Q: The target is the ribonuclease P protein component: MNQLQDFRFRKSQRLLTSGNYSAVFDDAQIKASHPHFLILASPNAATHARLGLVIAKKNVRHAVDRNRLKRLIRETFRGKQHQMPAIDAIVLARRGSDQLNNRETAKILDKLWERVAKKANNPNPQQRNESRSRPK

The starting minibinder is: SPNVSPAEADRILRRYLRIIIRAMRAIEYLDGILERLDPGAYRARRRVRRRIRRLMRIEDEAVRKFRMYE

Co-folded model of the target and the binder:
């Protein structure tokens, strides 16, 4: 681990403006949900996946818990980023997300990232179900 | 899941997602109002908390519907 921390999450790997968040919210093509987390994503024009976070006080009351969740979301995203095409993904923490320990939270997020990656690599639901075929 | 076409399901998901996001942002704004209000402003604080609770119910129902069609 770089001893300077997981907050060395590269600037290029995160959404920079409210406009980037709005674009995903308006046209989320990829959606994966769990009782405690919602991930929304859309293709981007960059060369790699980028991450945005929404961790509202109404859902996660204590700042220490919000900071812990930010770290876990960034860490699990970093571990899956090479399995994803160039998408902008936003993770929304919901009520109950702060009641899970680090291991349980990381397990949930890993599964959600796998679902996002699968959907992003196969964007047409009909194509995912029937696989593309071509007569030869 | 409800018996609708994929295109209709997508439109419904987008509709509920907009409701979720709008409610989320409105609650955040109202939470900021509560933090700035005088702790002794009991009537004003009660009105804001009541609005927040109403928006939370709207958001929760929209999330439930969203998960139904996902």
């Amino acid at each position: 681990m770089n001893q300077l921390q997981d907050f060395r999450f590269r600037k290029s790997q995160r959404l920079l403006t409210s406009g980037n968040y709005s674009a995903v919210f308006d046209d989320a093509q990829i959606k994966a949900s769990h009782p405690h987390f919602l991930i929304l994503a859309s293709p981007n024009a960059a060369t790699h996946a980028r991450l945005g976070l929404v961790i509202a006080k109404k859902n996660v009351r204590h700042a220490v818990d919000r900071n812990r969740l930010k770290r876990l979301i960034r860490e699990t995203f970093r571990g899956k980023q090479h399995q994803m095409p160039a998408i902008d993904a936003i993770v929304l923490a919901r009520r109950g997300s702060d009641q899970l320990n680090n291991r349980e939270t990381a397990k949930i997020l890993d599964k959600l990232w796998e679902r996002v990656a699968k959907k992003a690599n196969n964007p047409n639901p009909q194509q995912r179900n029937e696989s593309r075929s071509r007569p030869k | 899941s409800p018996n609708v076409s994929p295109a209709e399901a997508d439109r419904i998901l987008r509709r509920y997602l907009r409701i979720i996001i709008r409610a989320m942002r409105a609650i955040e704004y109202l939470d900021g109002i509560l933090e700035r209000l005088d702790p002794g402003a009991y009537r004003a604080r009660r009105r804001v908390r009541r609005r927040i609770r109403r928006l939370m119910r709207i958001e929760d129902e929209a999330v439930r519907k969203f998960r139904m069609y996902e």

All structures and effects on binding here are computed predictions, not measurements.

The first step is Glu59→Leu in the binder's second helix, where glutamate forms a salt bridge with target Lys58. How would you characterise its effect?

A: Strongly unfavourable: predicted binding suffers, and no reliable bound arrangement emerges. Leucine cannot pair with lysine's charge, which probably explains the loss.

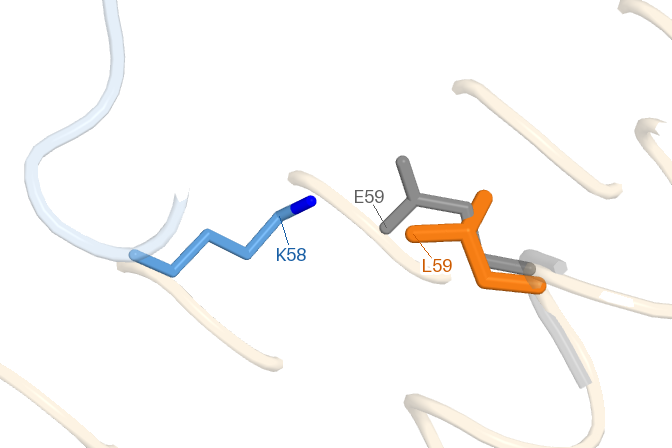
Glu59→Leu overlaid on the earlier pose near target Lys58, with the old side chain gray, the new one orange and target residues blue. Dashes in these pictures mark polar contacts in a single prediction; the text follows the consensus of the predictions, so the two can differ.

Q: Arg14→Val changes a first-helix residue with no steady partner. Alongside it, Glu70→Trp replaces the binder's terminal residue, which touches target Ala32, hydrogen-bonds to Ser33 and pairs with Arg115. Do they weaken or strengthen binding?

A: They greatly weaken predicted binding, leaving the placement uncertain. Losing the terminal acidic side chain may matter, but the two effects cannot be separated.

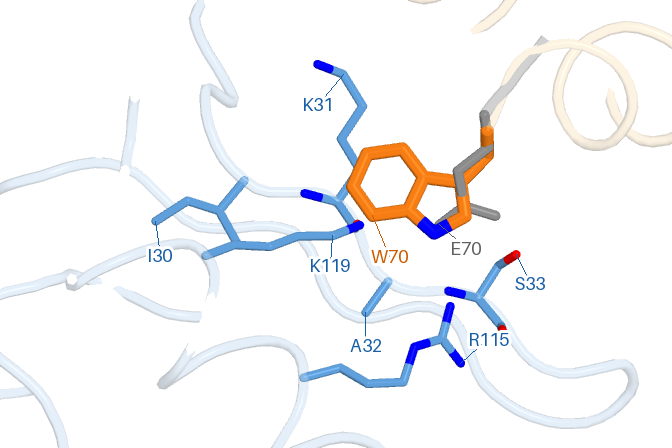
Glu70→Trp overlaid on the earlier pose near target Ala32, Ser33 and Arg115.

Q: Phe66→Leu alters a second-helix residue resting against target Lys31 and Leu38. Is binding stronger or weaker?

A: Weaker in the prediction, with no dependable pose. Leucine is also hydrophobic, so the ring's size or flat shape probably matters.

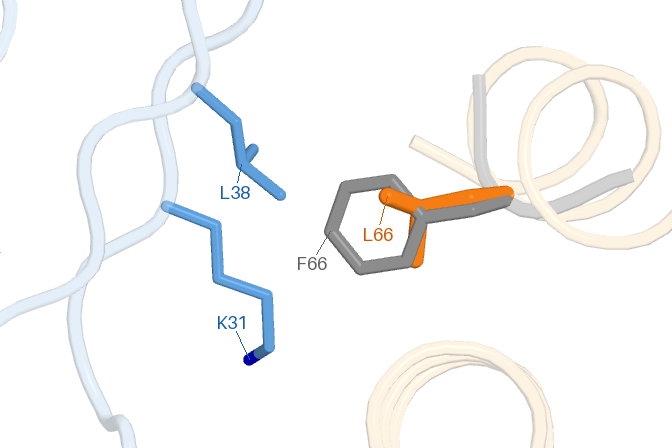
Phe66→Leu overlaid on the earlier pose beside target Lys31 and Leu38.

Q: Asp10, in the binder's first helix, only grazes target Lys31. Is Asp10→Lys tolerated without loss of affinity?

A: No, predicted affinity falls sharply and the binder has no clear placement. The two lysines may repel each other.

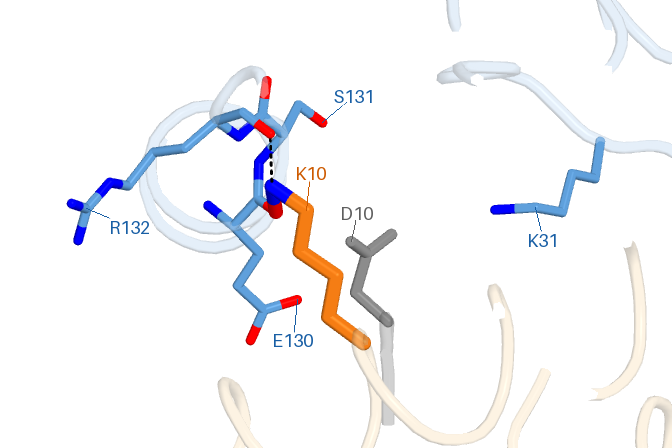
Asp10→Lys with target Lys31, Glu130 and Arg132.

Q: Asp31→Gly changes a first-helix residue brushing target Lys58. With it, Arg67→Glu replaces a second-helix arginine that hydrogen-bonds to target Ser33 and lies against His34 and Pro35. What is their effect?

A: Very unfavourable for modelled binding, with no convincing complex. Glycine may loosen the helix, and glutamate may fail to replace arginine's contacts; either could be responsible.

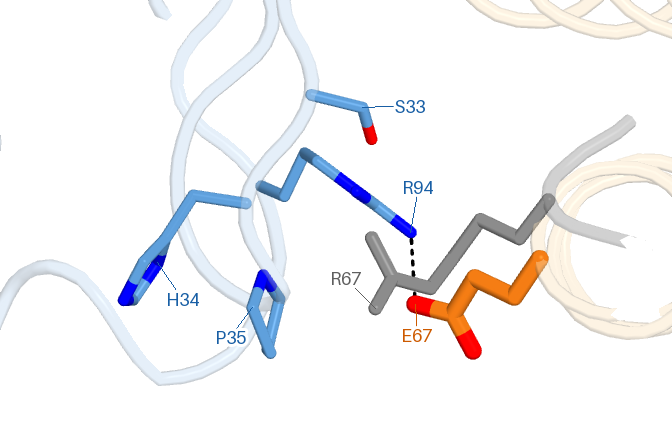
Arg67→Glu with target Ser33, His34 and Pro35.

Q: Does Glu70→Gln, at the binder's link to target Ser33 and Arg115, weaken or strengthen binding?

A: It is predicted to weaken it greatly, and the pose becomes unreliable. Glutamine has similar size and can hydrogen-bond, so the missing negative charge is the likely cause.

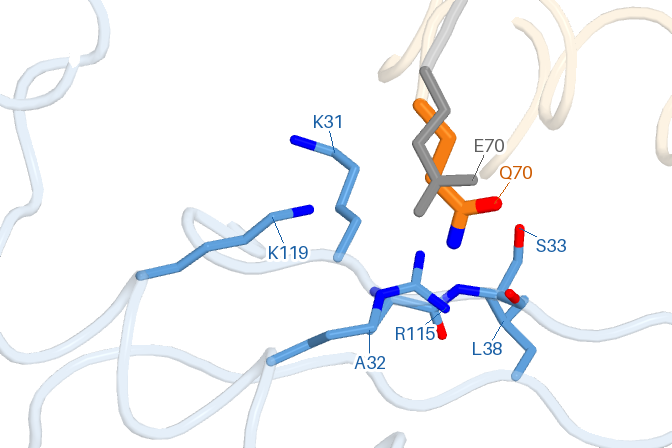
Glu70→Gln overlaid on the earlier pose near target Ser33, Arg115 and Lys119.

Q: Arg25→Val and Val63→Glu come together. The first-helix arginine leans on target Phe25, and the second-helix valine on target Arg94. Stronger or weaker?

A: Much weaker, as computed, with no settled placement. Both substitutions could disturb packing, and neither can be blamed alone.

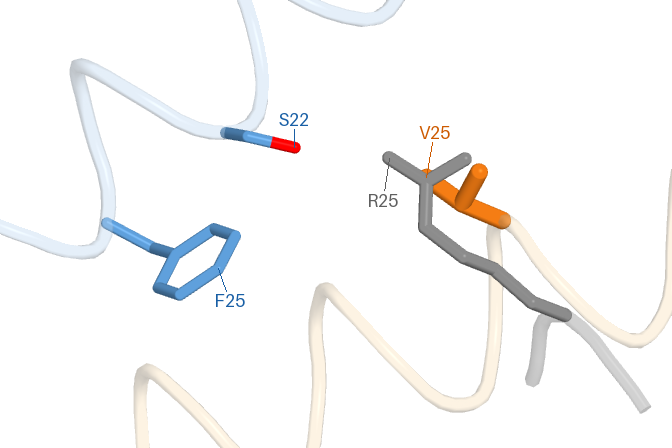
Arg25→Val with target Ser22 and Phe25.

Q: Is Arg14→Gln tolerated, where the binder's arginine has no consistent target contact?

A: Yes, and predicted affinity even improves. Gln14 hydrogen-bonds to the backbone of target Ala28, suggesting that a shorter, neutral amide suits this loop. It enters the working design.

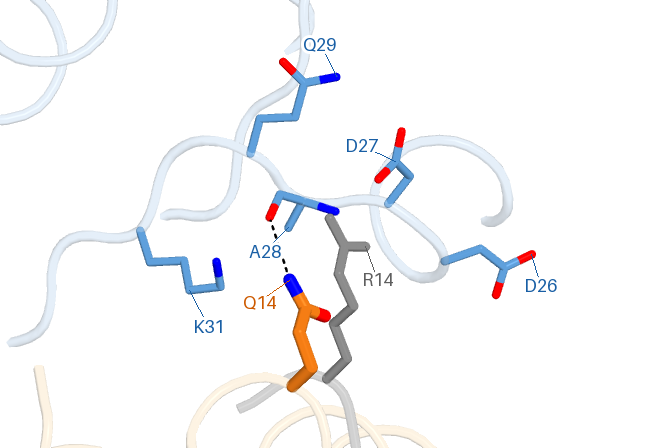
Arg14→Gln with target Asp26, Asp27 and Ala28.

Q: How would you characterise Met24→Phe, where the first-helix methionine nestles against target Phe25 and Leu92?

A: Strongly unfavourable: expected binding falls far below the working design's, with no trustworthy pose. A rigid ring may fit this hydrophobic patch less well than flexible methionine.

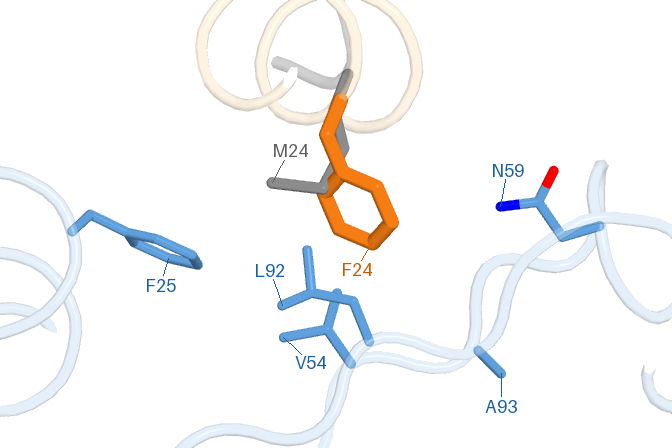
Met24→Phe with target Phe25, Val54 and Leu92.

Q: Gln14→Asp changes the binder's link to target Ala28, while Phe66→Gln replaces the ring against target Lys31, Ser33 and Leu38. Do they weaken or strengthen binding?

A: They weaken modelled binding severely, leaving the complex uncertain. Aspartate lacks glutamine's hydrogen-bond donor, and glutamine lacks phenylalanine's broad nonpolar face. Either loss could contribute.

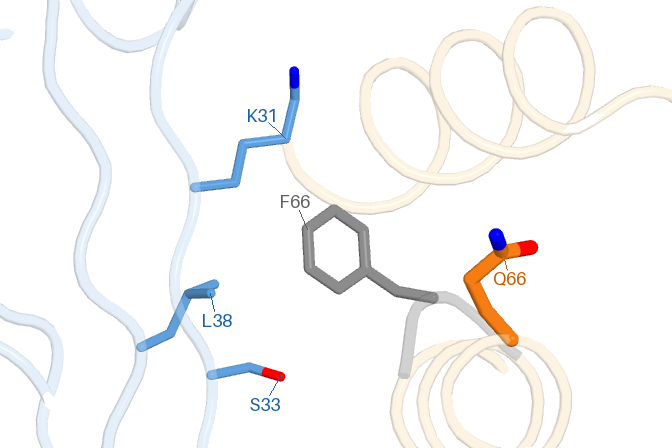
Phe66→Gln overlaid on the earlier pose near target Lys31, Ser33 and Leu38.

Q: Binder Glu70 now contacts target Ala32 and Ser33 and pairs with both Arg115 and Lys119. Is binding stronger or weaker with Glu70→Asp?

A: Weaker, by prediction. Aspartate keeps the hydrogen bonds to target Ser33 and the Lys119 bridge, but loses the packing and the Arg115 bridge. Its shorter reach may be limiting in this sequence.

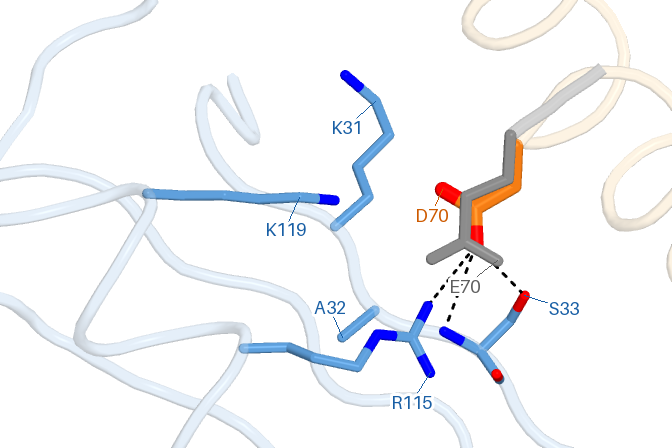
Glu70→Asp with target Ser33, Arg115 and Lys119.

Q: Is Asp10→Leu tolerated, at the binder's glancing contact with target Lys31?

A: No, much of the predicted affinity is lost, along with any clear pose. Since lysine also fares badly here, the negative charge appears useful despite the light contact.

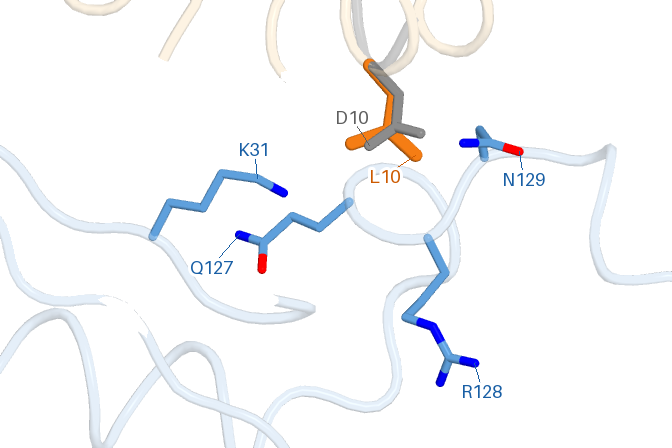
Asp10→Leu overlaid on the earlier pose near target Lys31 and Arg128.

Q: Leu13→Lys changes another first-helix residue that just reaches target Lys31. What is the effect?

A: Very unfavourable: computed binding suffers, and the placement is unresolved. Positive charge beside that target lysine is again a plausible cause.

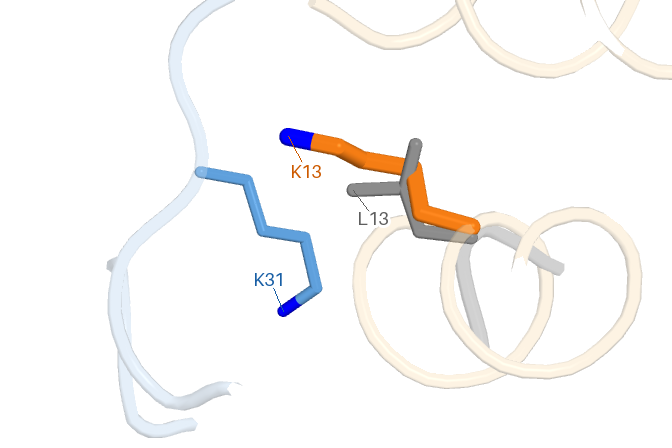
Leu13→Lys overlaid on the earlier pose beside target Lys31.

Q: Does Met24→Arg, at the binder's contact with target Phe25 and Leu92, weaken or strengthen binding?

A: It weakens predicted binding drastically, with no credible complex. Burying a charge against those nonpolar residues is probably costly.

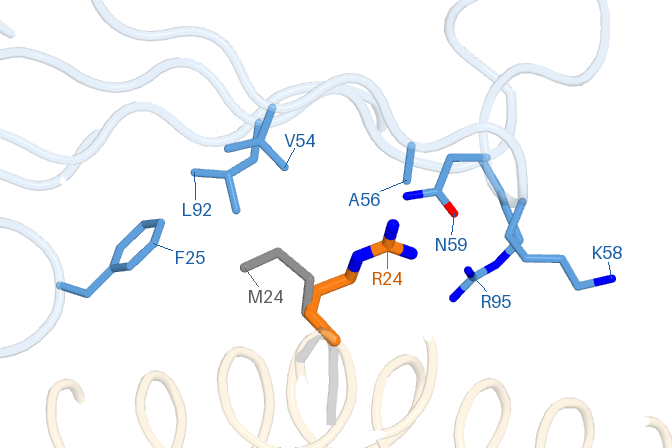
Met24→Arg overlaid on the earlier pose near target Phe25, Lys58 and Leu92.

Q: Arg67→Val replaces the binder arginine that hydrogen-bonds to target Ser33 and stretches along Ser33, His34 and Pro35. Stronger or weaker?

A: Much weaker, as modelled. Valine touches only target Pro35. Elsewhere, binder Arg25 loses a hydrogen bond to target Ser22, and binder Glu70 no longer packs against target Ser33. A short nonpolar side chain probably cannot replace arginine's reach and hydrogen bonding.

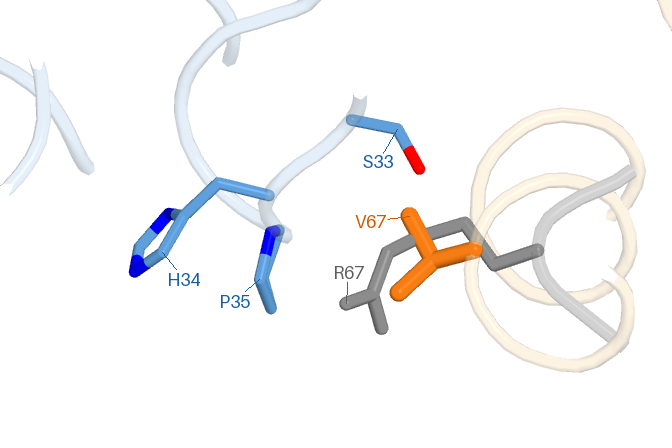
Arg67→Val with target Ser33, His34 and Pro35.

Q: Leu13→Gln comes with Glu70→Asp. The leucine skims target Lys31, while the glutamate engages target Ala32, Ser33, Arg115 and Lys119. Is the pair tolerated without loss of affinity?

A: Yes, predicted affinity even improves, and both join the working design. Gln13 rests against target Lys31, and Asp70 keeps all of glutamate's contacts this time. Binder Gln14 also gains hydrogen bonds to the backbones of target Phe25 and Asp26. Because Glu70→Asp alone is unfavourable, Gln13 appears to make the difference, perhaps by letting the first helix settle closer. Its effect without Asp70 is unknown.

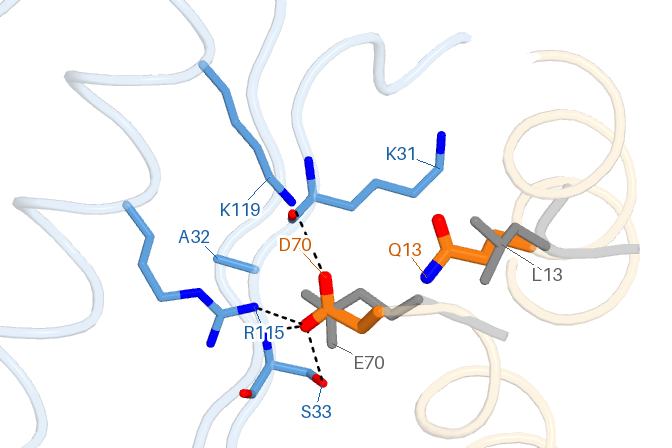
Leu13→Gln and Glu70→Asp with target Lys31, Ser33, Arg115 and Lys119.

Q: In this working design, binder Met24 touches only target Phe25. How would you characterise Met24→Phe here?

A: Strongly unfavourable: computed binding suffers again. The ring meets target Phe25 and Val54, but binder Gln14 loses its hydrogen bonds to the backbones of target Phe25 and Asp26. The extra bulk may nudge the first helix out of position.

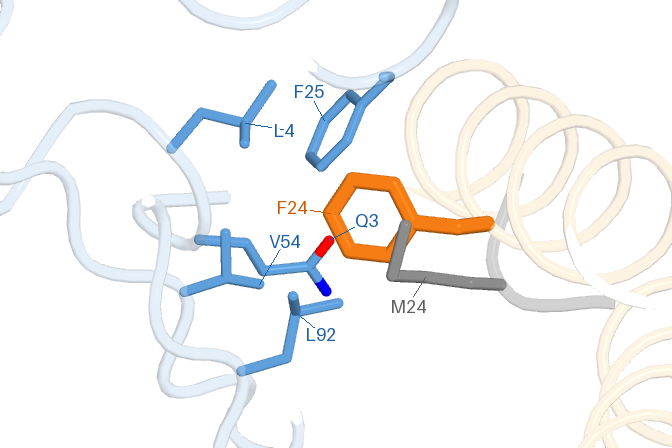
Met24→Phe with target Phe25, Val54 and Leu92.

Q: Ile21→Leu and Met24→Phe change two first-helix residues that both lie against target Phe25. Do they weaken or strengthen binding?

A: They greatly weaken expected binding. Leu21 still touches target Phe25, but Phe24 sits against target Val54, Ala56 and Lys58 instead, and binder Arg25 loses its hydrogen bond to target Ser22. Leucine does not appear to compensate for the ring, and its effect alone is unknown.

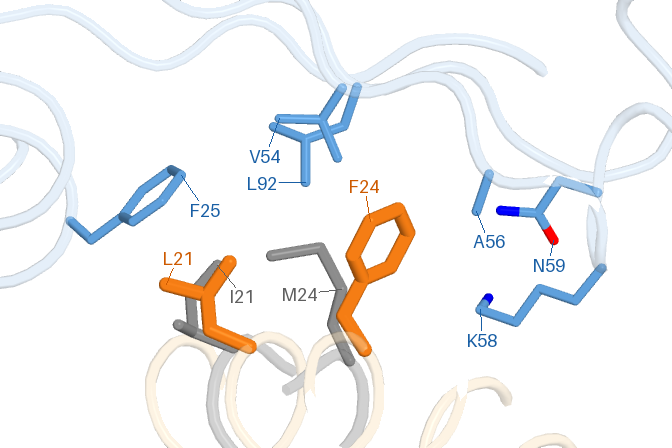
Ile21→Leu and Met24→Phe with target Phe25, Val54, Ala56 and Lys58.

Q: Met24→Phe, at the contact with target Phe25, comes with Arg49→Lys, at a second-helix position with no regular target partner. Stronger or weaker?

A: Weaker in the prediction, so the working design stays. Phe24 again trades target Phe25 for Val54, Ala56 and Lys58, while Lys49 finds no lasting partner. Binder Gln14 gains contact with target Asp27, and binder Glu59 loses a salt bridge to target Arg94. The drop is smaller than with Met24→Phe alone, but the contacts do not show how Lys49 softens it.

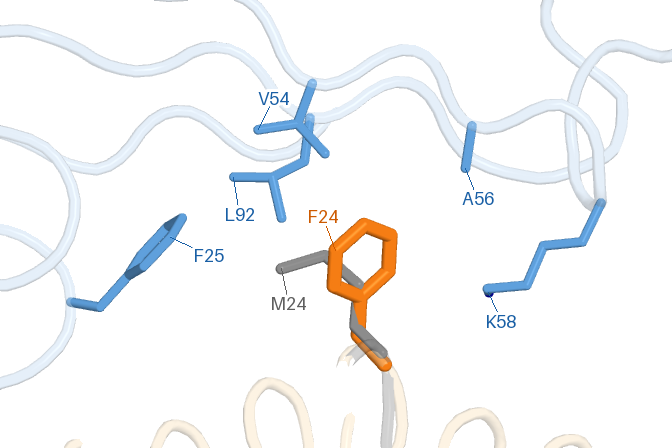
Met24→Phe with target Phe25, Val54, Ala56 and Lys58.

Q: Which design comes out best overall?

A: The one carrying Leu13→Gln, Arg14→Gln and Glu70→Asp. It is predicted to bind far better than the starting design, with a confidently modelled interface. Its sequence is: SPNVSPAEADRIQQRYLRIIIRAMRAIEYLDGILERLDPGAYRARRRVRRRIRRLMRIEDEAVRKFRMYD

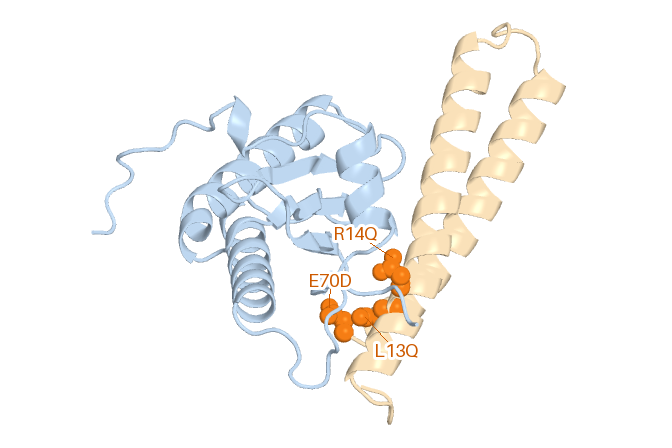
The whole final complex, with the target pale blue, the binder pale orange and the side chains of Gln13, Gln14 and Asp70 as orange spheres.

Q: What does this target want from a binder?

A: On the binder's first helix, the predictions favour nonpolar side chains at the centre: Leu17 against target Leu40, and Ile21 and flexible Met24 against target Phe25. Polar residues flank them. Asp10 pairs with target Lys31, neutral Gln13 lies against that lysine, Gln14 hydrogen-bonds to the target backbone at Phe25, Asp26 and Ala28, and Arg25 reaches target Ser22.

On the second helix, they favour acidic Glu59 and Asp60 facing target Arg94 and Arg95, aromatic Phe66 over target Lys31, Ser33 and Leu38, and long, hydrogen-bonding Arg67 along target Ser33 to Pro35. Binder position 70 calls for an acid linking target Ser33, Arg115 and Lys119, with aspartate favoured only alongside Gln13.

The predictions argue against positive charge near target Lys31, removing the acids at binder positions 10, 59 or 70, putting phenylalanine or arginine at 24, and shrinking the side chains at 66 or 67.